# Fitting a helical minibinder to a thioredoxin family protein

How does a small helical protein grip a surface that mixes greasy side chains with polar groups? The site on this target, a thioredoxin family protein from Zhenhengia yiwuensis, was part helix and part loop, and any polar group buried there would need a partner to replace the water it lost. Nothing was measured in a lab: every structure and every outcome was computed.

Target sequence: MQEVTTKEQIQDELNGHEMVVLYFTGSTCGACQAIRSKLEAMLRTYPYVKGIEVNGMKWPHIAADYGVFTLPIFILFVRAKEVVRESKHVNLLNFEERILRYQSMLEE

Starting binder sequence: QNFLDLLRNAENEEELEAAIAYAERLEGLDADDEDAQSFFQFAIRLLQYAREGEGITEDIRRALRAFLRFFRENFGDRYLRQ

Modelled complex:
Amino acid sequence: MQEVTTKEQIQDELNGHEMVVLYFTGSTCGACQAIRSKLEAMLRTYPYVKGIEVNGMKWPHIAADYGVFTLPIFILFVRAKEVVRESKHVNLLNFEERILRYQSMLEE
Amino acid sequence: QNFLDLLRNAENEEELEAAIAYAERLEGLDADDEDAQSFFQFAIRLLQYAREGEGITEDIRRALRAFLRFFRENFGDRYLRQ
């Protein structure tokens, strides 16, 4: 996933892609690495979804601006609008289903 | 006198330092609770970020208020009693 470090970069990606996954990661979490790897593998199946990540420990003010106060959190945006947010307890199959449903809505 | 009051009322560098020290102590007391540790680590980092920058600006205070609401909703009054 592409790392971004500013709110402006996030906004550029949200405006430049119809579907974006924004991943806020922590620097020391073993679960973060496992989830990151699974998320990256899943996103290869959905090339129309742009993945970006932010280090929430390095840039906590950005995380706070998105209402993120624990790490990791990942958020699905569709046409720059938040539609789903998940934690380390995510069921990725359910998250994948949400991607498919929103993609179907966009294609109609 | 509790952690939430320190966060709510912090306005200068001395109060920021006190809030950081309190959060570090609470993080150490509850080492088994990964979610609580994540919240304390985030609070510490946000306060450090404020100290390194322009202090407690309105944007930082808004973030702290949102953090306090979120923390209370997820942990209740658990850390008020110690």

The 82-residue binder faced the site with its third and fourth helices. Each variant was made from the best design so far, called the parent, and compared with it. Changed positions always belong to the binder.

## R to S at position 45, L to R at position 46

R45 lay against target M57 and P60 and hydrogen-bonded to the M57 backbone, while L46 touched target P60 and H61. Our model estimated that the pair greatly diminished binding, so the parent stayed. No reliable pose emerged. Shortening one side chain and charging its neighbour plausibly spoiled the nonpolar cover over P60.

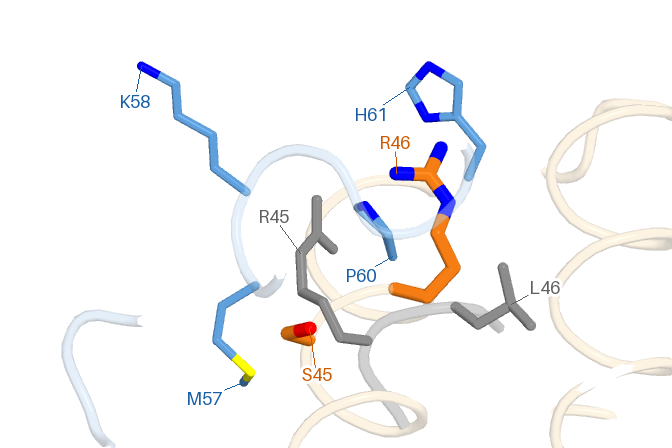
R to S at position 45 and L to R at position 46 near target M57, P60 and H61, with old side chains gray, new ones orange and target residues blue. Dashes in these pictures mark polar contacts in a single prediction; the description keeps to bonds found in a majority of the models.

## R to M at position 45, L to F at position 46

The same two residues, spanning target M57, P60 and H61, were replaced with nonpolar ones. This was predicted to weaken binding, and the variant was dropped. Its placement was again uncertain, leaving only the suggestion that greasiness alone was not enough.

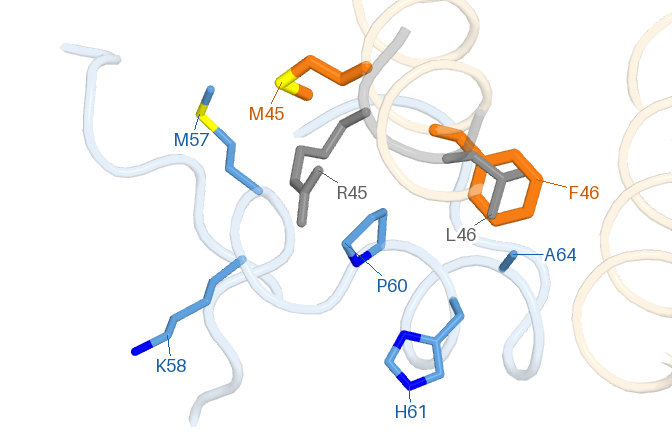
R to M at position 45 and L to F at position 46, near target M57, P60 and H61.

## F to L at position 42, D to E at position 59

F42 sat among target P60, A63, A64 and F69; D59 had no lasting contact. Judged against the parent, the pair conferred much better predicted binding and was carried forward.

L42 reached target M57, P60, F69, T70 and L71. E59 formed a salt bridge with target K7, though it also lay near the like-charged target D65. Binder F67 gained target A64 and binder F70 gained T70, which binder F39 lost. Repacking or glutamate's longer reach could have explained the gain.

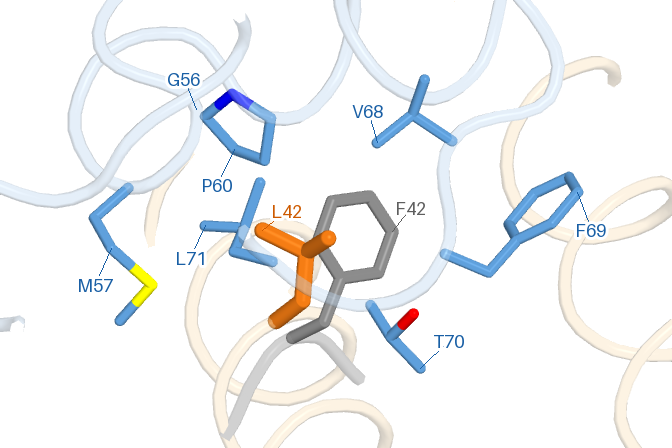
F to L at position 42, with target M57, P60, F69, T70 and L71.

## R to L at position 45, F to H at position 67

R45 still held target M57 and P60, and F67 touched target A64 and F69. With both changes, affinity was expected to fall, and the parent was kept. L45 retained the packing without the backbone hydrogen bond, H67 touched only F69, and binder L42 and Y49 left P60. Thinner coverage of the proline, or a polar ring against F69, may have been the cost.

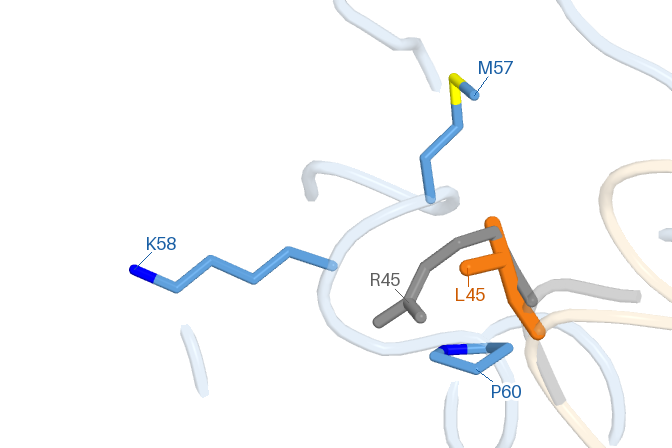
R to L at position 45, beside target M57, K58 and P60.

## S to Y at position 38, L to M at position 46

S38 rested on target T70 and hydrogen-bonded to the target L71 backbone; L46 covered target P60 and H61. Predicted binding suffered badly, and neither change was kept.

Y38 spread over target M57, F69, T70 and L71 but lacked the hydrogen bond, while M46 lost H61. Binder L42 lost M57 and L71, and binder Y49 lost P60. The bulky ring seemed to displace its neighbour, and new contacts from binder D35 and R62 did not compensate.

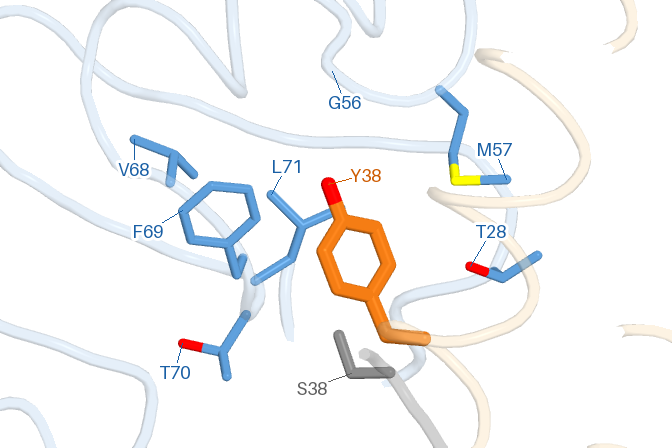
S to Y at position 38, with target M57, F69, T70 and L71.

## R to K at position 45, F to L at position 67

R45 supplied packing on target M57 and P60 plus its backbone hydrogen bond, and F67 met target A64 and F69. The model estimated that these changes boosted binding, making this the new parent. K45 kept only the packing and L67 kept only F69. The contacts did not explain the gain, but the hydrogen bond appeared dispensable.

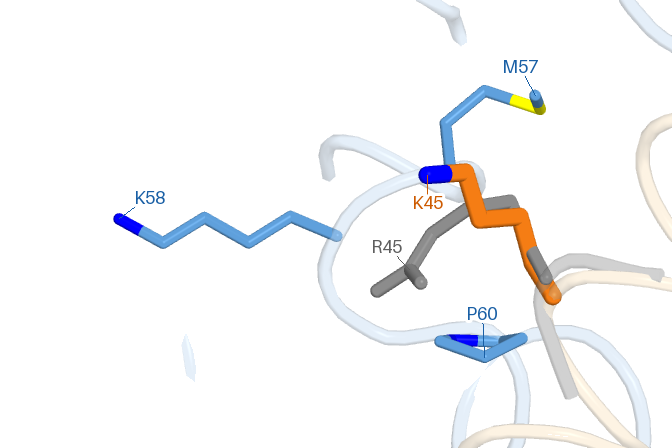
R to K at position 45, beside target M57, K58 and P60.

## K to P at position 45, A to L at position 66

K45 lay along target M57 and P60, and A66 touched target F69. The pair was predicted to weaken binding sharply and was discarded. P45 lost M57, L66 stayed on F69, and binder L42 moved from P60 toward target G56 and V68. Proline lacks the amide hydrogen that a helix needs and may have distorted it; crowding by L66 was also possible.

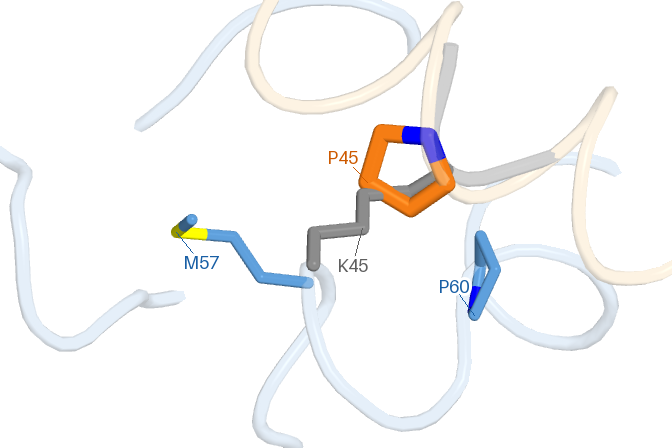
K to P at position 45, next to target M57 and P60.

## L to Q at position 46, E to D at position 59

L46 covered target P60 and H61, while E59 paired with target K7. Relative to the parent, the variant showed diminished predicted binding and was set aside.

Q46 touched target P60 and F69 and hydrogen-bonded to the target P60 and V68 backbones. However, D59 lost the salt bridge, binder Y49 lost its H61 hydrogen bond, and binder S38 and L42 slipped off T70 and P60, respectively. The new hydrogen bonds apparently did not repay these losses and the cost of burying an amide.

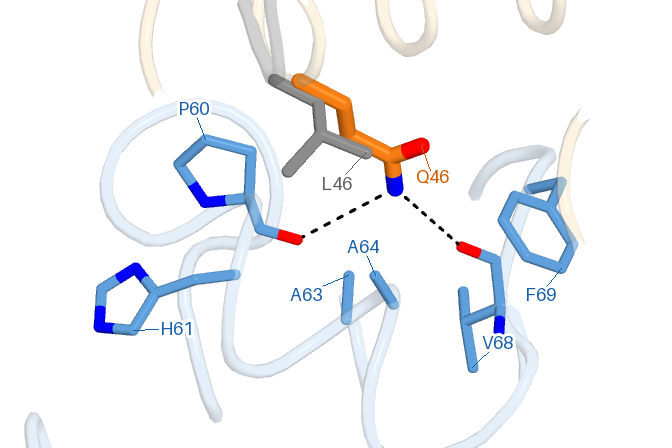
L to Q at position 46, with target P60, H61, V68 and F69.

## S to Y at position 38, L to E at position 42

S38 held target T70 and the L71 backbone, and L42 sat centrally among target M57, P60, F69, T70 and L71. Affinity was expected to fall steeply with these changes, so the parent remained. No dependable pose was found. A carboxylate in such nonpolar surroundings was probably costly, although Y38 had already featured in one large loss.

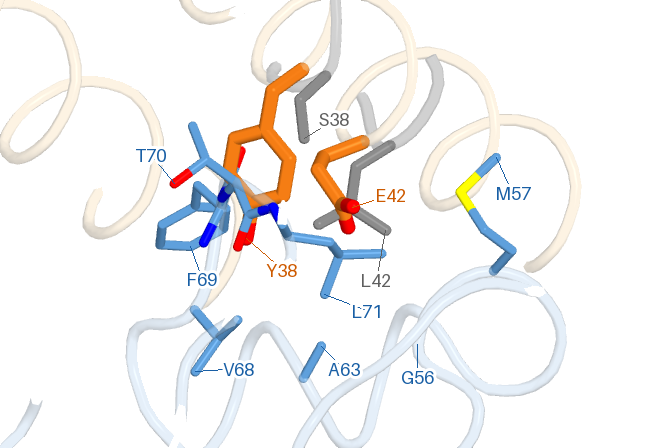
L to E at position 42 and S to Y at position 38, laid onto the parent's pose near target M57, F69, T70 and L71.

## L to M at position 42, F to Y at position 70

L42 occupied the central patch, and F70 leaned on target F69 and T70. Predicted binding was essentially unaffected, and the parent was retained. M42 kept F69, T70 and L71, trading M57 and P60 for target G56, while Y70 preserved both contacts. These conservative changes seemed tolerated, at least together.

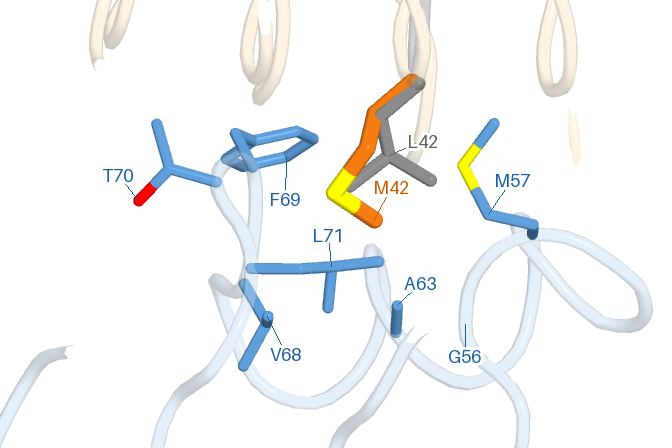
L to M at position 42, with target G56, F69, T70 and L71.

## Y to V at position 49, E to D at position 59

Y49 packed against target P60 and H61 and hydrogen-bonded to the histidine; E59 reached target K7. The model estimated a large loss of binding, and the variant was dropped. V49 touched only P60, D59 had no steady partner, and binder L42 lost P60. Valine offered neither tyrosine's reach nor its hydroxyl, a likely handicap alongside the missing salt bridge.

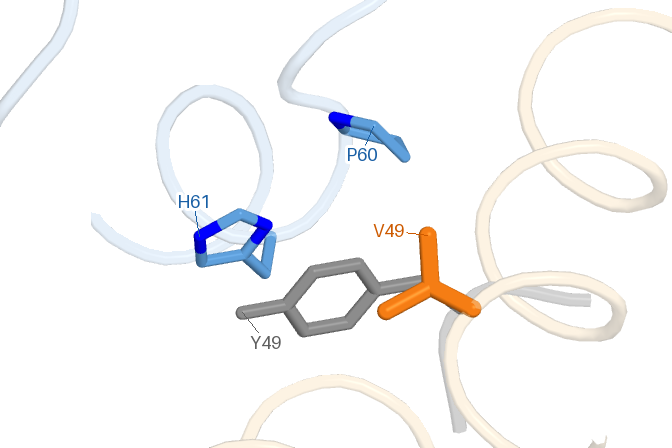
Y to V at position 49, beside target P60 and H61.

## K to Q at position 45, L to V at position 46

K45 and L46 together spanned target M57, P60 and H61. Replacing them was predicted to weaken binding greatly, so the parent stood. Q45 kept its packing, but V46 lost H61. Binder D35 also lost a salt bridge to target K88, and binder F70 left T70. Valine, shorter and less suited to helices, may have loosened the fit.

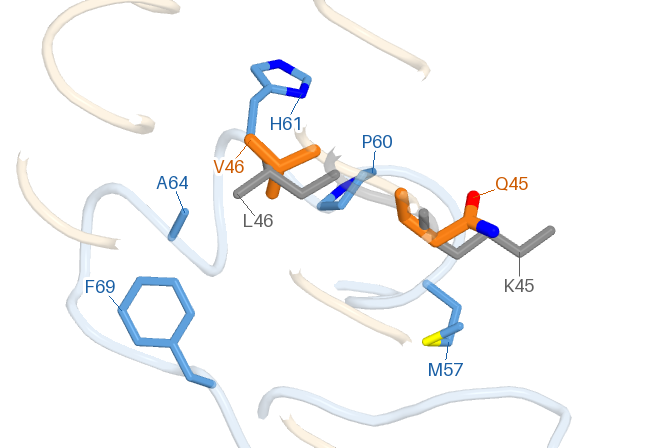
L to V at position 46 and K to Q at position 45, with target M57, P60 and H61.

## L to F at position 42, L to R at position 68

L42 contacted target M57, P60, F69, T70 and L71, whereas L68 had no persistent partner. Compared with the parent, this variant had improved predicted binding and took its place.

The restored F42 packed against target P60, A63 and F69, and R68 made no steady contact. The ring may have fitted better now that position 67 was smaller, or R68 may have acted indirectly. Either way, the earlier gain with L42 had not established a general preference for leucine.

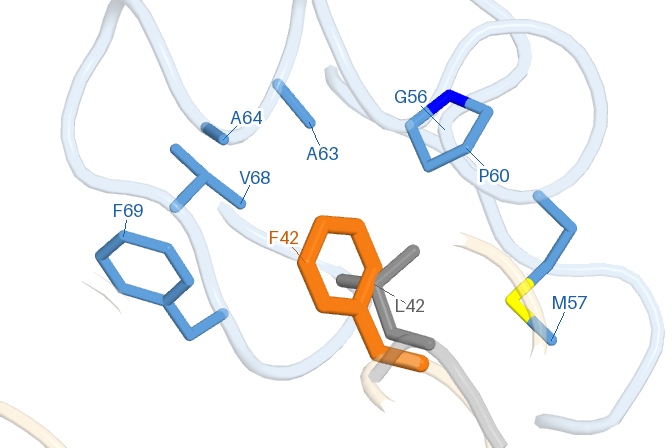
L to F at position 42, with target P60, A63 and F69.

## F to Y at position 42, A to E at position 63

F42 nestled against target P60, A63 and F69, while the binder's own A63 only grazed target A64 and F69. The expected affinity fell a long way, and the parent was kept. No trustworthy pose emerged. Both changes brought polar groups toward a nonpolar patch, where either might have gone unpartnered.

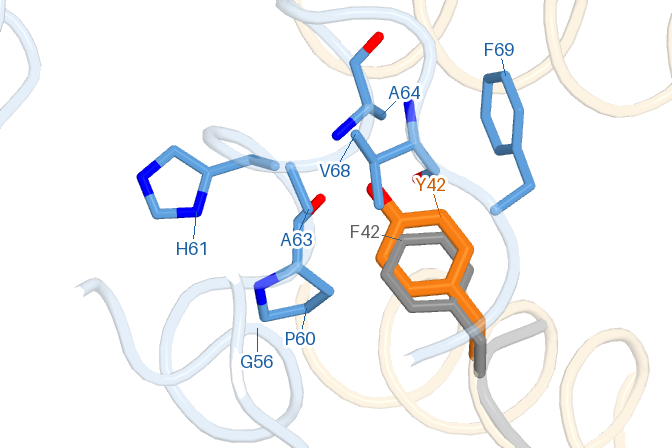
F to Y at position 42, laid onto the parent's pose near target P60, A63 and F69.

## F to K at position 39, I to R at position 60

F39 packed against target F69, and I60 just brushed target H61. Predicted binding suffered heavily, and the variant was discarded. It could not be placed with confidence. Two new charges may have cost nonpolar packing against F69 or within the binder itself.

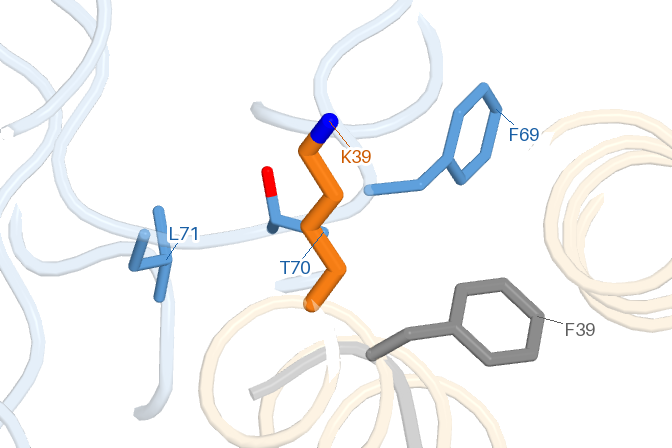
F to K at position 39, laid onto the parent's pose near target F69, T70 and L71.

## F to L at position 39, A to W at position 63

F39 and binder A63 both bordered target F69, the alanine only faintly. The model estimated that binding was much diminished, leaving the parent in place.

The pose shifted. W63 touched target G56, M57, A63, F69 and L71 and hydrogen-bonded to the F69 backbone, while L39 ended up at target H61. Binder E34, D35 and S38 lost their respective contacts with target K88, H89 and T70. Tryptophan seemed to find room at the expense of the existing arrangement.

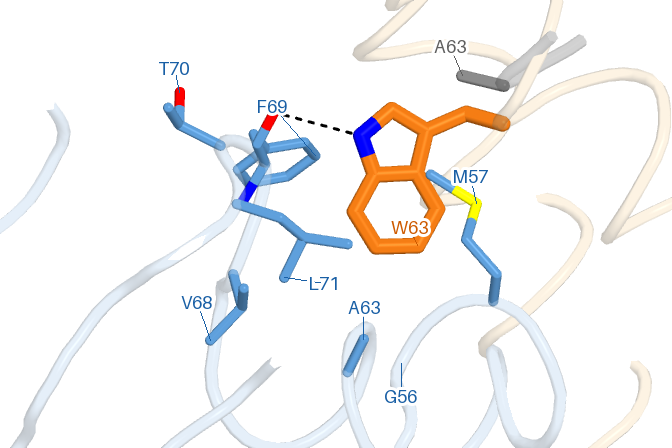
A to W at position 63, with the old binder laid onto the new pose near target M57, F69 and L71.

## S to E at position 38, L to M at position 46

S38 engaged target T70 and the L71 backbone, and L46 covered target P60 and H61. The pair was predicted to weaken binding severely and was not kept.

E38 gained a salt bridge to target K88 but lost the backbone hydrogen bond. M46 retained both contacts, and binder E59 and I60 settled against H61. Binder D35, K45 and F70 lost H89, P60 and T70, respectively. As with tyrosine, a larger residue at position 38 may have disturbed the close fit, though M46 accompanied both.

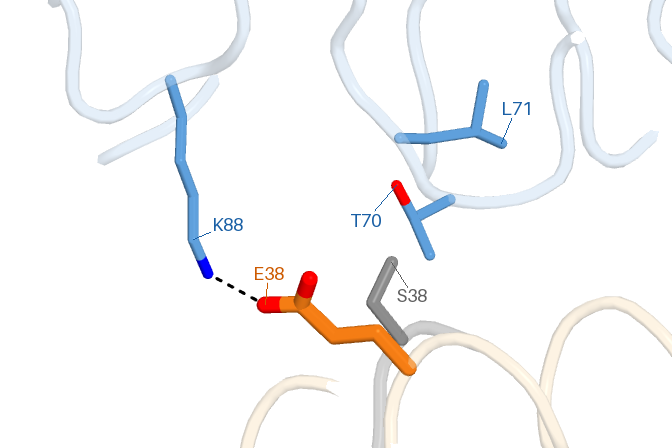
S to E at position 38, with target T70, L71 and K88.

## K to Q at position 45, E to M at position 59

K45 lay across target M57 and P60, while E59 by then scarcely met target H61. Judged against the parent, predicted binding was diminished, and the variant was dropped. M59 packed against H61, but Q45 kept only M57. Losing cover on P60, or either charge, may have outweighed the added contact.

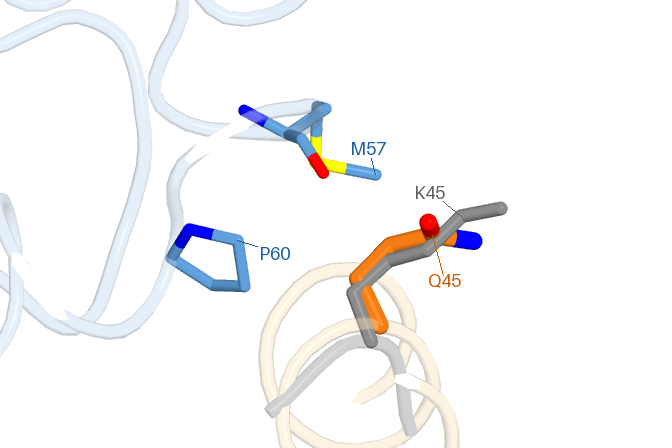
K to Q at position 45, beside target M57 and P60.

## The best design and what the target wanted

The best design was the variant that introduced R68 and restored F42. It differed from the start by K45, E59, L67 and R68, with far better predicted binding and a confidently modelled interface.

Final binder sequence: QNFLDLLRNAENEEELEAAIAYAERLEGLDADDEDAQSFFQFAIKLLQYAREGEGITEEIRRALRALRRFFRENFGDRYLRQ

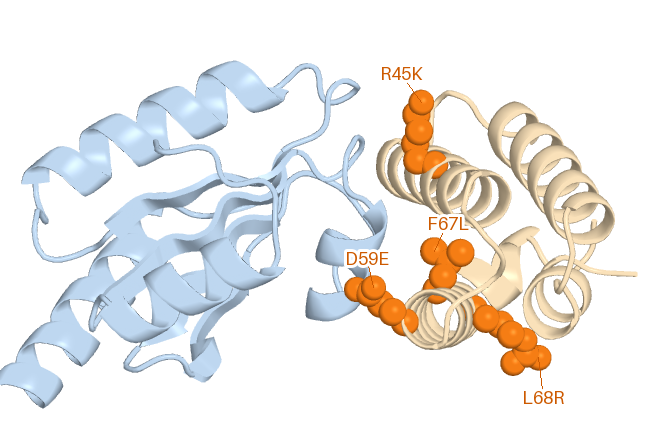
The final complex, with the target pale blue, the binder pale orange and side chains that differ from the start as orange spheres.

Because changes came in pairs, preferences at single positions remained inferences. The predictions favored a nonpolar core around target F69, built from binder F39, F42, A66, L67 and F70. Position 42 accepted phenylalanine, leucine or methionine, depending on its company, and tyrosine seemed tolerable at 70. Around target M57, P60 and H61, they favored lysine's long chain at 45, leucine at 46, and tyrosine at 49 for both packing and a hydrogen bond.

At the polar edge, they favored a small serine at 38 bonding to the target L71 backbone, with binder E34 and D35 meeting target K88 and H89. Glutamate at 59 and arginine at 68 accompanied gains without a clear role in the final interface.

The predictions disfavored variants with charge at 39, 42 or 46, bulk at 38, 63 or 66, proline at 45, or shorter side chains at 46 and 49. New contacts generally failed to improve predicted binding when established ones were lost to make room.